Client: My target is a bacterial DUF3795 domain-containing protein: MCKNCDDIDTAFKNAQENPHKSFMPIYELLLSKIENEQLKIYAGDCKFKDMLKIIDEELHFTVCFYLQCPACGIFYFFGVCIRGAPVYKKLENITKKEIENMIWGKEGTFFKTDYC

My starting minibinder is: MKALRELLKYMLEFGLSTRRKAKELYRRAEKLVKKGLVPEEVFEEALKRIDEIKAKAKKPSDYAPELFVALKKIVEVIDRAEAAQ

Co-folded model of the target and the binder:
Amino acid sequence: MCKNCDDIDTAFKNAQENPHKSFMPIYELLLSKIENEQLKIYAGDCKFKDMLKIIDEELHFTVCFYLQCPACGIFYFFGVCIRGAPVYKKLENITKKEIENMIWGKEGTFFKTDYC
Amino acid sequence: MKALRELLKYMLEFGLSTRRKAKELYRRAEKLVKKGLVPEEVFEEALKRIDEIKAKAKKPSDYAPELFVALKKIVEVIDRAEAAQ
Repeated sequence: MCKNCDDIDTAFKNAQENPHKSFMPIYELLLSKIENEQLKIYAGDCKFKDMLKIIDEELHFTVCFYLQCPACGIFYFFGVCIRGAPVYKKLENITKKEIENMIWGKEGTFFKTDYC
Repeated sequence: MKALRELLKYMLEFGLSTRRKAKELYRRAEKLVKKGLVPEEVFEEALKRIDEIKAKAKKPSDYAPELFVALKKIVEVIDRAEAAQ
């Protein structure tokens, strides 16, 4: 549907069907989109490029992001954790207000909207 | 502390933590609650939100994002209370 993020939707669906596979291809796709301003971080735990160090060094239990397509406004959730399967979820009918009600401690937490 | 135990059970089921890390987090939280530095209502509110979303969910992945968020809120509350001692 949206030409700007259709590939994210497809990649998320494929990754959900294979949860045992590495998240790295998804990470690389999302990072490329963020660097090219084709996807923005609405809220996240860290700079996107820093998440690998955080997980590899087990500095936190999880790292996750609410990402937004700047063209169509659709939100995506991408979450990785120490032991469990990654979470890849297109958030179709969610609002900014609903996301903000779920996140907490905008300052001094992993959810920092200033990465947008 | 019942709410925190239930939350940690969800976290373990989804692989968001390990038994060792969950036990450590529980003990840290229990100490802070006994000292009056963390109100148990924080855990009860988080569990309520997860249960509300779960009631509408077709499958566990439908509420996984809320579990990620709840874990972060729990850790932050505990970290802040410990830093304030």

Where do they meet?

Consultant: Every structure and outcome here is predicted, not measured. The binder's fourth helix lies across target strands carrying Thr62, Cys64, Phe77, Cys81 and Val87. A binder loop and the second helix meet target loops around Phe61 and Arg83. Each variant is compared with the reference, the best design so far.

Client: Binder Lys21, in the second helix, touches target Phe61. Does mutating lysine 21 to aspartate tend to improve or spoil binding?

Consultant: It greatly improves predicted binding, and this becomes the reference. Asp21 keeps the Phe61 contact and forms a salt bridge with target Arg83, so charge complementarity is the likely reason. The pose also shifts, and binder Gly15 gains a backbone hydrogen bond with target Ala85.

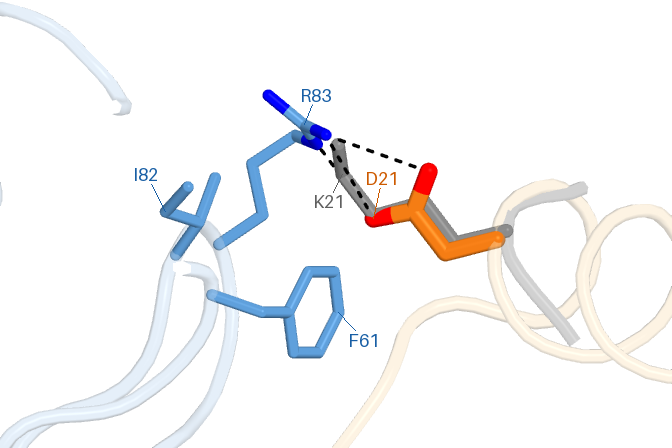
Lysine 21 to aspartate, with the old binder laid onto the new pose, shows the old side chain in gray, the new in orange, and target Phe61, Ile82 and Arg83 in blue. Only one of the repeated predictions is pictured each time, with dashes for its possible hydrogen bonds; only those that persist from model to model count as bonds in the text.

Client: Binder Phe68 rests on the target strands, from Thr62 to Val87. Does phenylalanine 68 to methionine, with aspartate 21 to glutamate, damage the interface?

Consultant: Yes, predicted binding suffers badly. Glu21 still pairs with target Arg83 but leaves Phe61, while Met68 loses target Thr62, Val63 and Cys81. A flexible chain probably covers this surface less well than a ring, though either mutation could be responsible.

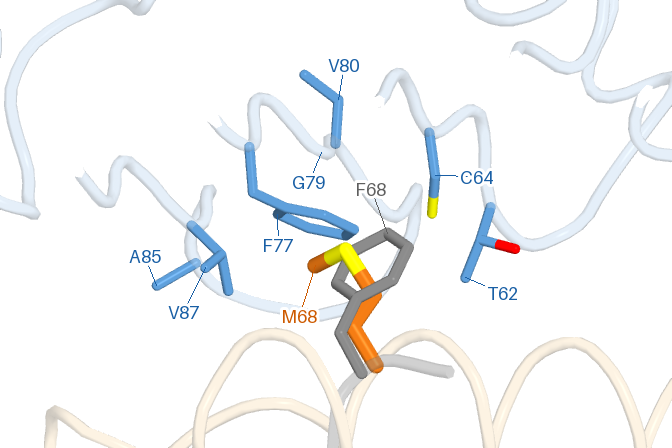
Phenylalanine 68 to methionine is shown with target residues including Thr62, Cys64, Phe77 and Val87.

Client: In the binder's loop, Gly15 has that bond to target Ala85. Is the glycine 15 to tyrosine variant a stronger binder?

Consultant: No, it is predicted to be far weaker. Tyr15 touches target Val87, but the backbone bond goes, the pose shifts, and binder Ala64 loses its own contact with Val87. The loop may need glycine's small size or flexibility.

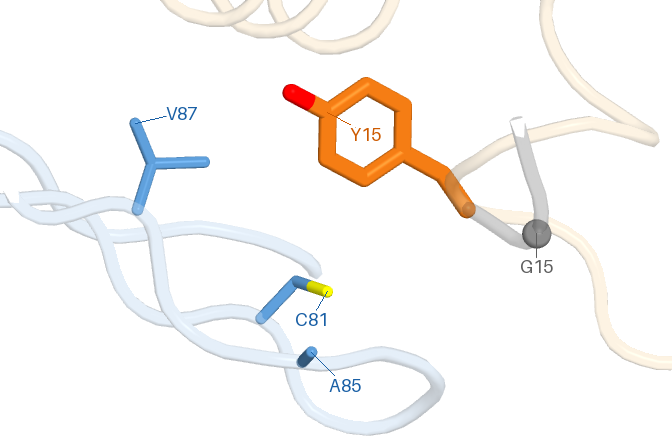
Glycine 15 to tyrosine appears near target Cys81, Ala85 and Val87, with the old binder laid onto the new pose.

Client: Binder Leu25 has no steady target contact, Glu66 touches target Met102, and Val69 touches target Phe77 and Met102. Say whether combining leucine 25 to isoleucine, glutamate 66 to aspartate and valine 69 to leucine hurts or helps.

Consultant: It helps in the prediction, and all three join the reference. Ile25 reaches target Phe61, Asp66 only grazes Met102, and Leu69 keeps the same partners. Better hydrophobic fit is plausible, but no single mutation can take the credit.

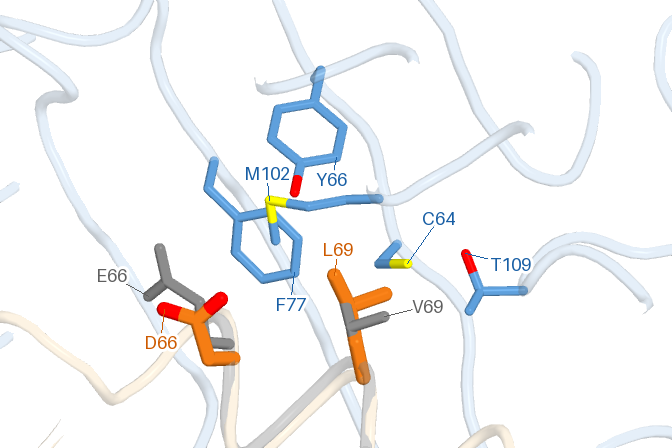
Valine 69 to leucine and glutamate 66 to aspartate are shown with target residues including Tyr66, Phe77 and Met102.

Client: Binder Ala64 touches target Val87, binder Phe68 covers the strands, and binder Lys72 makes a salt bridge with target Asp45 and a hydrogen bond to Thr62. Do alanine 64 to arginine, phenylalanine 68 to histidine and lysine 72 to methionine weaken or strengthen the association?

Consultant: They are predicted to weaken it severely. No reliable pose emerges, so there are no new contacts to read. Crowding, a more polar ring and the missing lysine charge could each contribute.

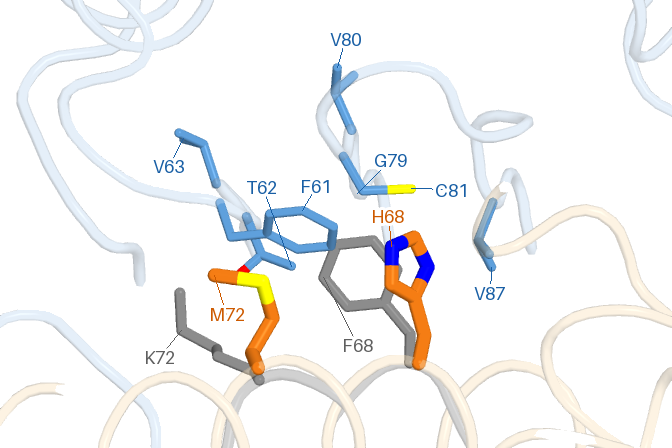
Phenylalanine 68 to histidine and lysine 72 to methionine are laid onto the earlier design's pose, near target Phe61, Thr62, Cys81 and Val87.

Client: Binder Ser61 brushes target Lys89, and binder Val75 touches target Phe61. Do serine 61 to histidine and valine 75 to arginine improve or spoil binding?

Consultant: They seem to do neither in the prediction, so the reference stays. His61 reaches target Gln16 and Arg75 still touches Phe61, while binder Thr18, Asp21 and Ile25 lose packing contacts. Gains and losses may cancel.

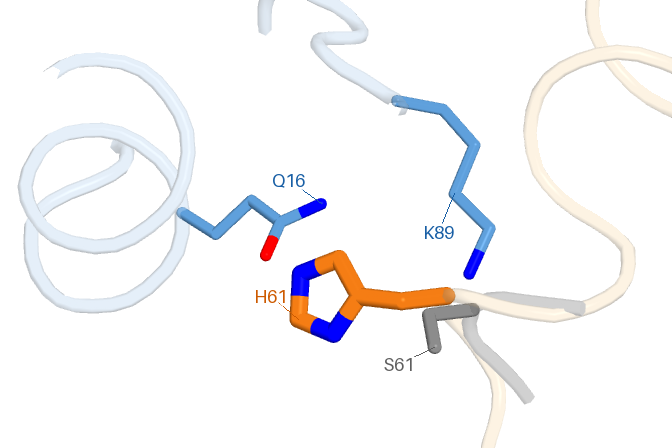
Serine 61 to histidine is shown with target Gln16 and Lys89.

Client: Binder Gly15 bonds to target Ala85, Asp21 pairs with target Arg83, and Ser61 skims target Lys89. Do glycine 15 to isoleucine, aspartate 21 to glutamine and serine 61 to glutamine damage the interface?

Consultant: Yes, modelled binding suffers greatly. Ile15 keeps the backbone bond and touches target Val87, and Gln61 remains peripheral. Gln21 trades the salt bridge for a hydrogen bond to the backbone of target Ile82. Lost charge pairing and added bulk in the loop are both plausible causes.

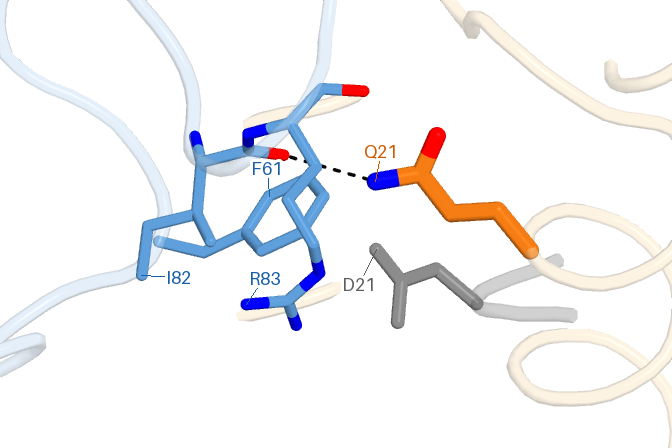
Aspartate 21 to glutamine is shown with target Phe61, Ile82 and Arg83.

Client: Binder Ala46, in the third helix, has no lasting target contact. Does alanine 46 to isoleucine make a stronger binder?

Consultant: No, it is expected to bind about as well and is not kept. Ile46 reaches target Trp104, but that added contact apparently contributes little.

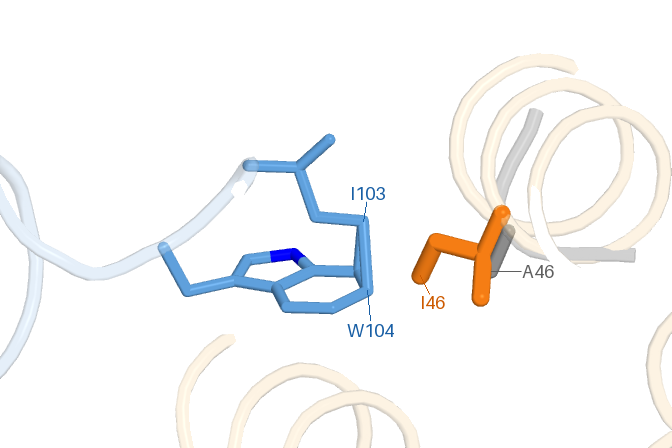
Alanine 46 to isoleucine is shown with target Ile103 and Trp104.

Client: Binder Asp21 meets target Phe61 and Arg83, while binder Lys73 hardly reaches target Lys106. Does aspartate 21 to phenylalanine with lysine 73 to leucine hurt or help?

Consultant: It hurts predicted binding. Phe21 lies against both old partners without a salt bridge, binder Ile25 loses Phe61, and Leu73 meets target Trp104 and Gly108. The new packing probably fails to replace the charge pair, though the mutations' effects cannot be separated.

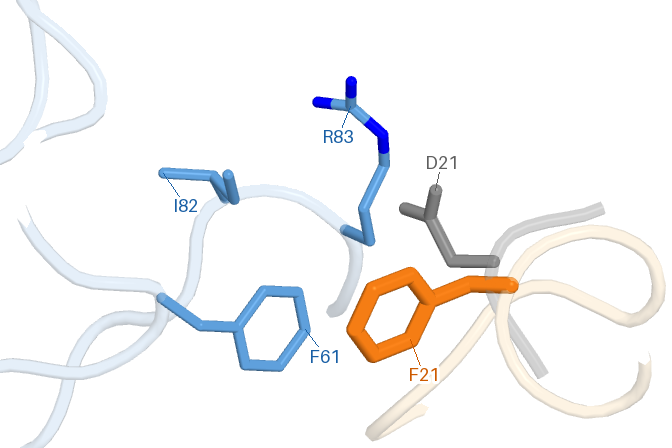
Aspartate 21 to phenylalanine is shown with target Phe61, Ile82 and Arg83.

Client: Binder Lys72 pairs with target Asp45 and lies along Thr62, Cys64, Thr109 and Phe110; binder Lys73 only skims the target. Do lysine 72 to tyrosine and lysine 73 to glutamine weaken or strengthen the association?

Consultant: They sharply weaken the computed association, and the binder cannot be placed with confidence. I suspect the loss of Lys72, whose slender chain and charged tip tyrosine cannot mimic, but that is an inference.

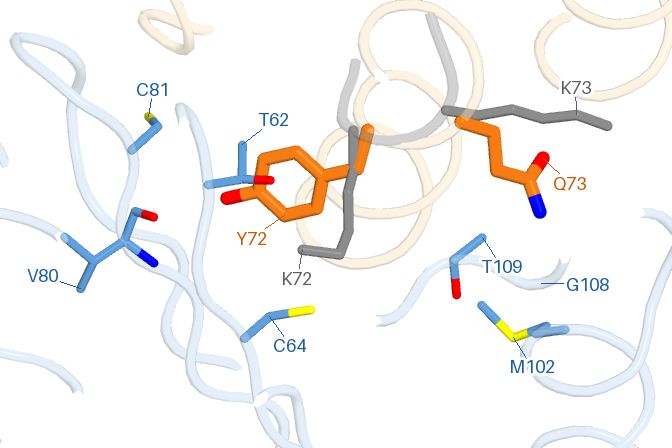
Lysine 72 to tyrosine and lysine 73 to glutamine are laid onto the earlier design's pose, near target Thr62, Cys64, Met102 and Thr109.

Client: Binder Glu6, in the first helix, has no steady partner on the target. Does glutamate 6 to isoleucine improve or spoil binding?

Consultant: Seemingly neither, as modelled, and the reference stands. Ile6 finds no steady partner either, which probably explains it.

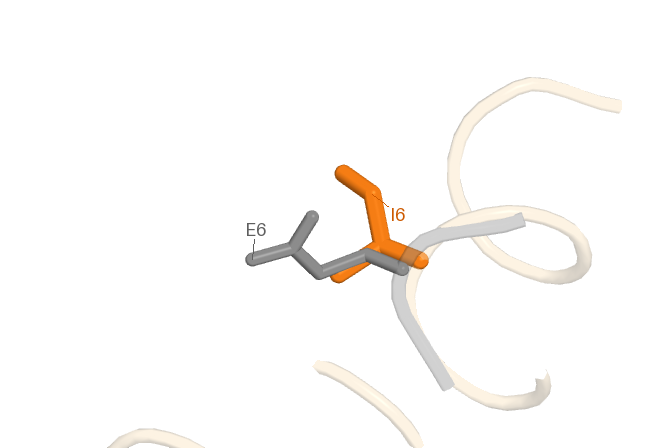
Glutamate 6 to isoleucine is shown with no target residue close enough to draw.

Client: Binder Ile25 and Leu71 both touch target Phe61, and Leu71 also meets target Thr62. Do isoleucine 25 to glycine and leucine 71 to glutamate damage the interface?

Consultant: Yes, binding is predicted to suffer heavily. Gly25 loses its contact, Glu71 puts a charge against Phe61, and binder Phe68 loses target Cys81. Stripping hydrophobic cover from Phe61 is a likely cost, and glycine may also loosen the helix.

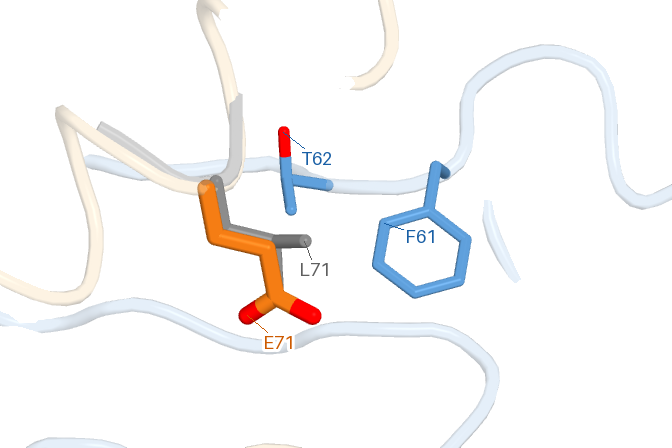
Leucine 71 to glutamate is shown with target Phe61 and Thr62.

Client: Binder Asp62 pairs with target Lys89, Pro65 rests on target Phe77, Val87 and Lys89, and Leu69 on target Phe77 and Met102. Do aspartate 62 to glutamate, proline 65 to leucine and leucine 69 to tyrosine give a stronger binder?

Consultant: No, a weaker one by prediction. Glu62 loses the salt bridge and Leu65 loses Val87, although Tyr69 hydrogen-bonds to the backbone of target Met102 and Glu107. Together, the larger side chains may seat the helix less well.

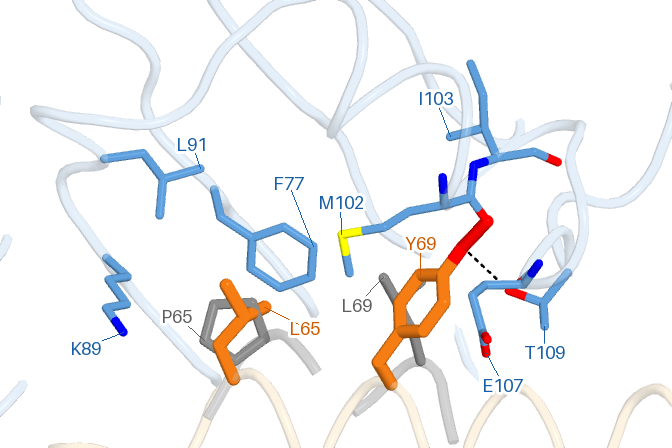
Leucine 69 to tyrosine and proline 65 to leucine are shown with target residues including Phe77, Lys89, Met102 and Glu107.

Client: Binder Ser17 grazes target Phe61 and Gly84, binder Glu76 grazes target Thr109, Phe110 and Lys112, and binder Phe68 covers the strands. Say whether serine 17 to glutamate, phenylalanine 68 to histidine and glutamate 76 to arginine hurt or help.

Consultant: They hurt predicted binding greatly, leaving no trustworthy pose. Both variants with His68 behave this way, suggesting that a smaller, polar ring suits this largely nonpolar patch poorly, though neither isolates it.

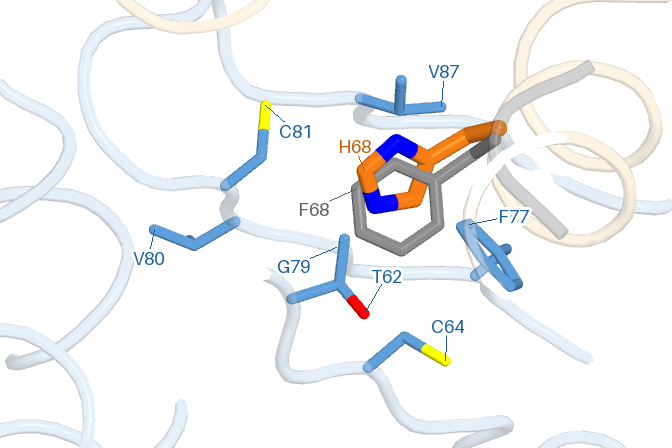
Phenylalanine 68 to histidine is laid onto the earlier design's pose, near target Cys64, Phe77, Cys81 and Val87.

Client: Binder Ser61, Lys73 and Arg80 lightly touch target Lys89, Lys106 and Lys112, respectively. Do serine 61 to tryptophan, lysine 73 to tyrosine and arginine 80 to tyrosine weaken or strengthen the association?

Consultant: They are predicted to do neither and are not kept. Trp61 hydrogen-bonds to target Gln16 and the Tyr88 backbone, Tyr73 meets target Trp104, and Tyr80 has no steady contact. Binder Asp62 loses its salt bridge, perhaps offsetting the gains.

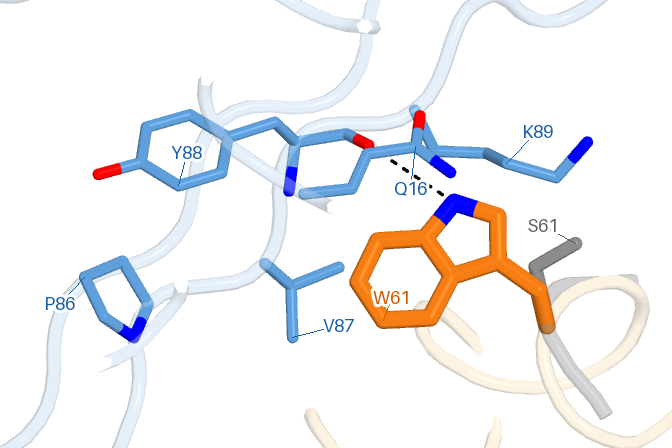
Serine 61 to tryptophan is shown with target residues including Gln16, Tyr88 and Lys89.

Client: Neither binder Glu6 nor Ile53, in the third helix, steadily touches the target. Does glutamate 6 to isoleucine with isoleucine 53 to alanine improve or spoil binding?

Consultant: It improves predicted binding, and both enter the reference. Neither new residue makes steady contact, but binder Glu45 and Ala46 now touch target Trp104, and binder Arg49 bonds to the backbone of target Asn101. Since Ile6 alone is neutral, Ala53 seems to matter, at least alongside it. A smaller side chain may let the third helix settle differently.

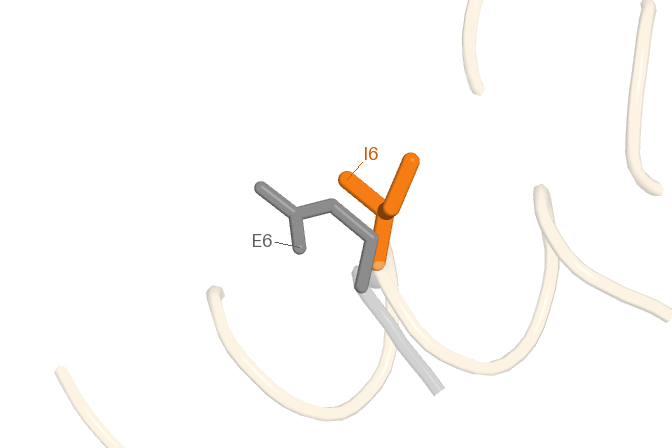
Glutamate 6 to isoleucine appears without target residues, none being near enough to draw.

Client: Binder Pro65 sits on target Phe77, Val87 and Lys89, and binder Lys72 pairs with target Asp45 while touching Cys64, Thr109 and Phe110. Do proline 65 to glutamate and lysine 72 to glycine damage the interface?

Consultant: Yes, computed binding suffers severely. Glu65 hydrogen-bonds to target Tyr66 and pairs with Lys89, but binder Asp62 loses that pairing, and Gly72 merely brushes target Thr62. Exchanging one salt bridge for another probably cannot repay the lost lysine contacts, though both mutations may contribute.

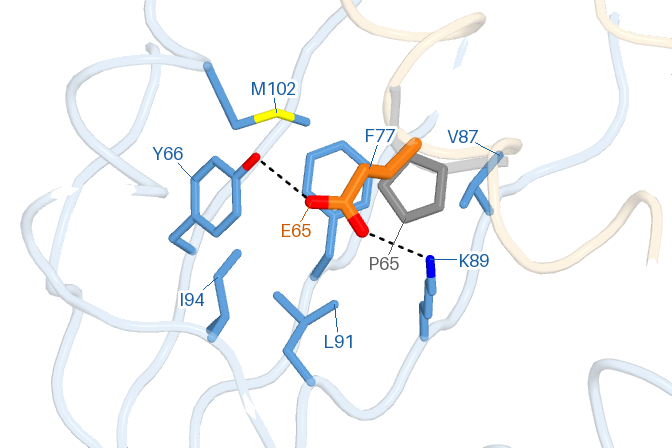
Proline 65 to glutamate is shown with target residues including Tyr66, Phe77, Lys89 and Met102.

Client: Which design comes out best overall?

Consultant: The one carrying Ile6, Asp21, Ile25, Ala53, Asp66 and Leu69. It has a confidently modelled interface and is predicted to bind far better than the start. Its sequence is: MKALRILLKYMLEFGLSTRRDAKEIYRRAEKLVKKGLVPEEVFEEALKRIDEAKAKAKKPSDYAPDLFLALKKIVEVIDRAEAAQ

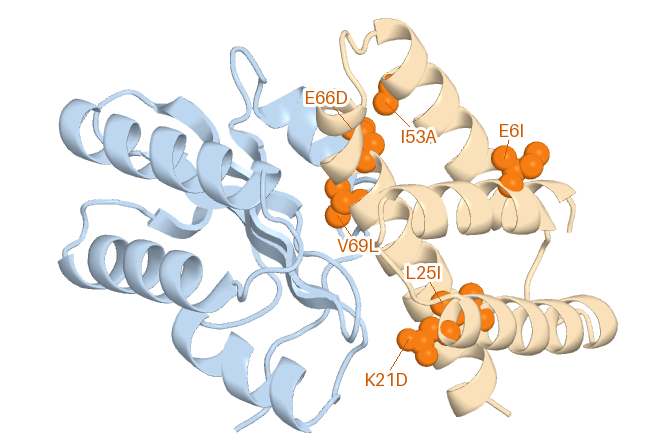
The final complex shows the target in pale blue and the binder in pale orange, with side chains that differ from the start as orange spheres.

Client: What does this target want from a binder?

Consultant: The predictions favor a hydrophobic center, with binder Phe68 on the target strands, flanked by Ala64, Pro65 and Leu69. They also favor nonpolar side chains at binder positions 25 and 71, against target Phe61. Around these lie complementary charges: binder Asp21, Asp62 and Lys72 face target Arg83, Lys89 and Asp45, respectively. Binder Gly15 keeps the loop compact, and a small residue at binder position 53 may help indirectly.

The evidence is cleanest for Asp21 and Gly15, since most other positions change in groups. On the binder, the predictions argue against bulk at 15, a positive charge at 21, stripping the hydrophobic side chains from 25 and 71, and replacing Phe68 or Lys72. Larger side chains reaching for target Gln16 or Trp104 add contacts but bring no predicted gain in these variants.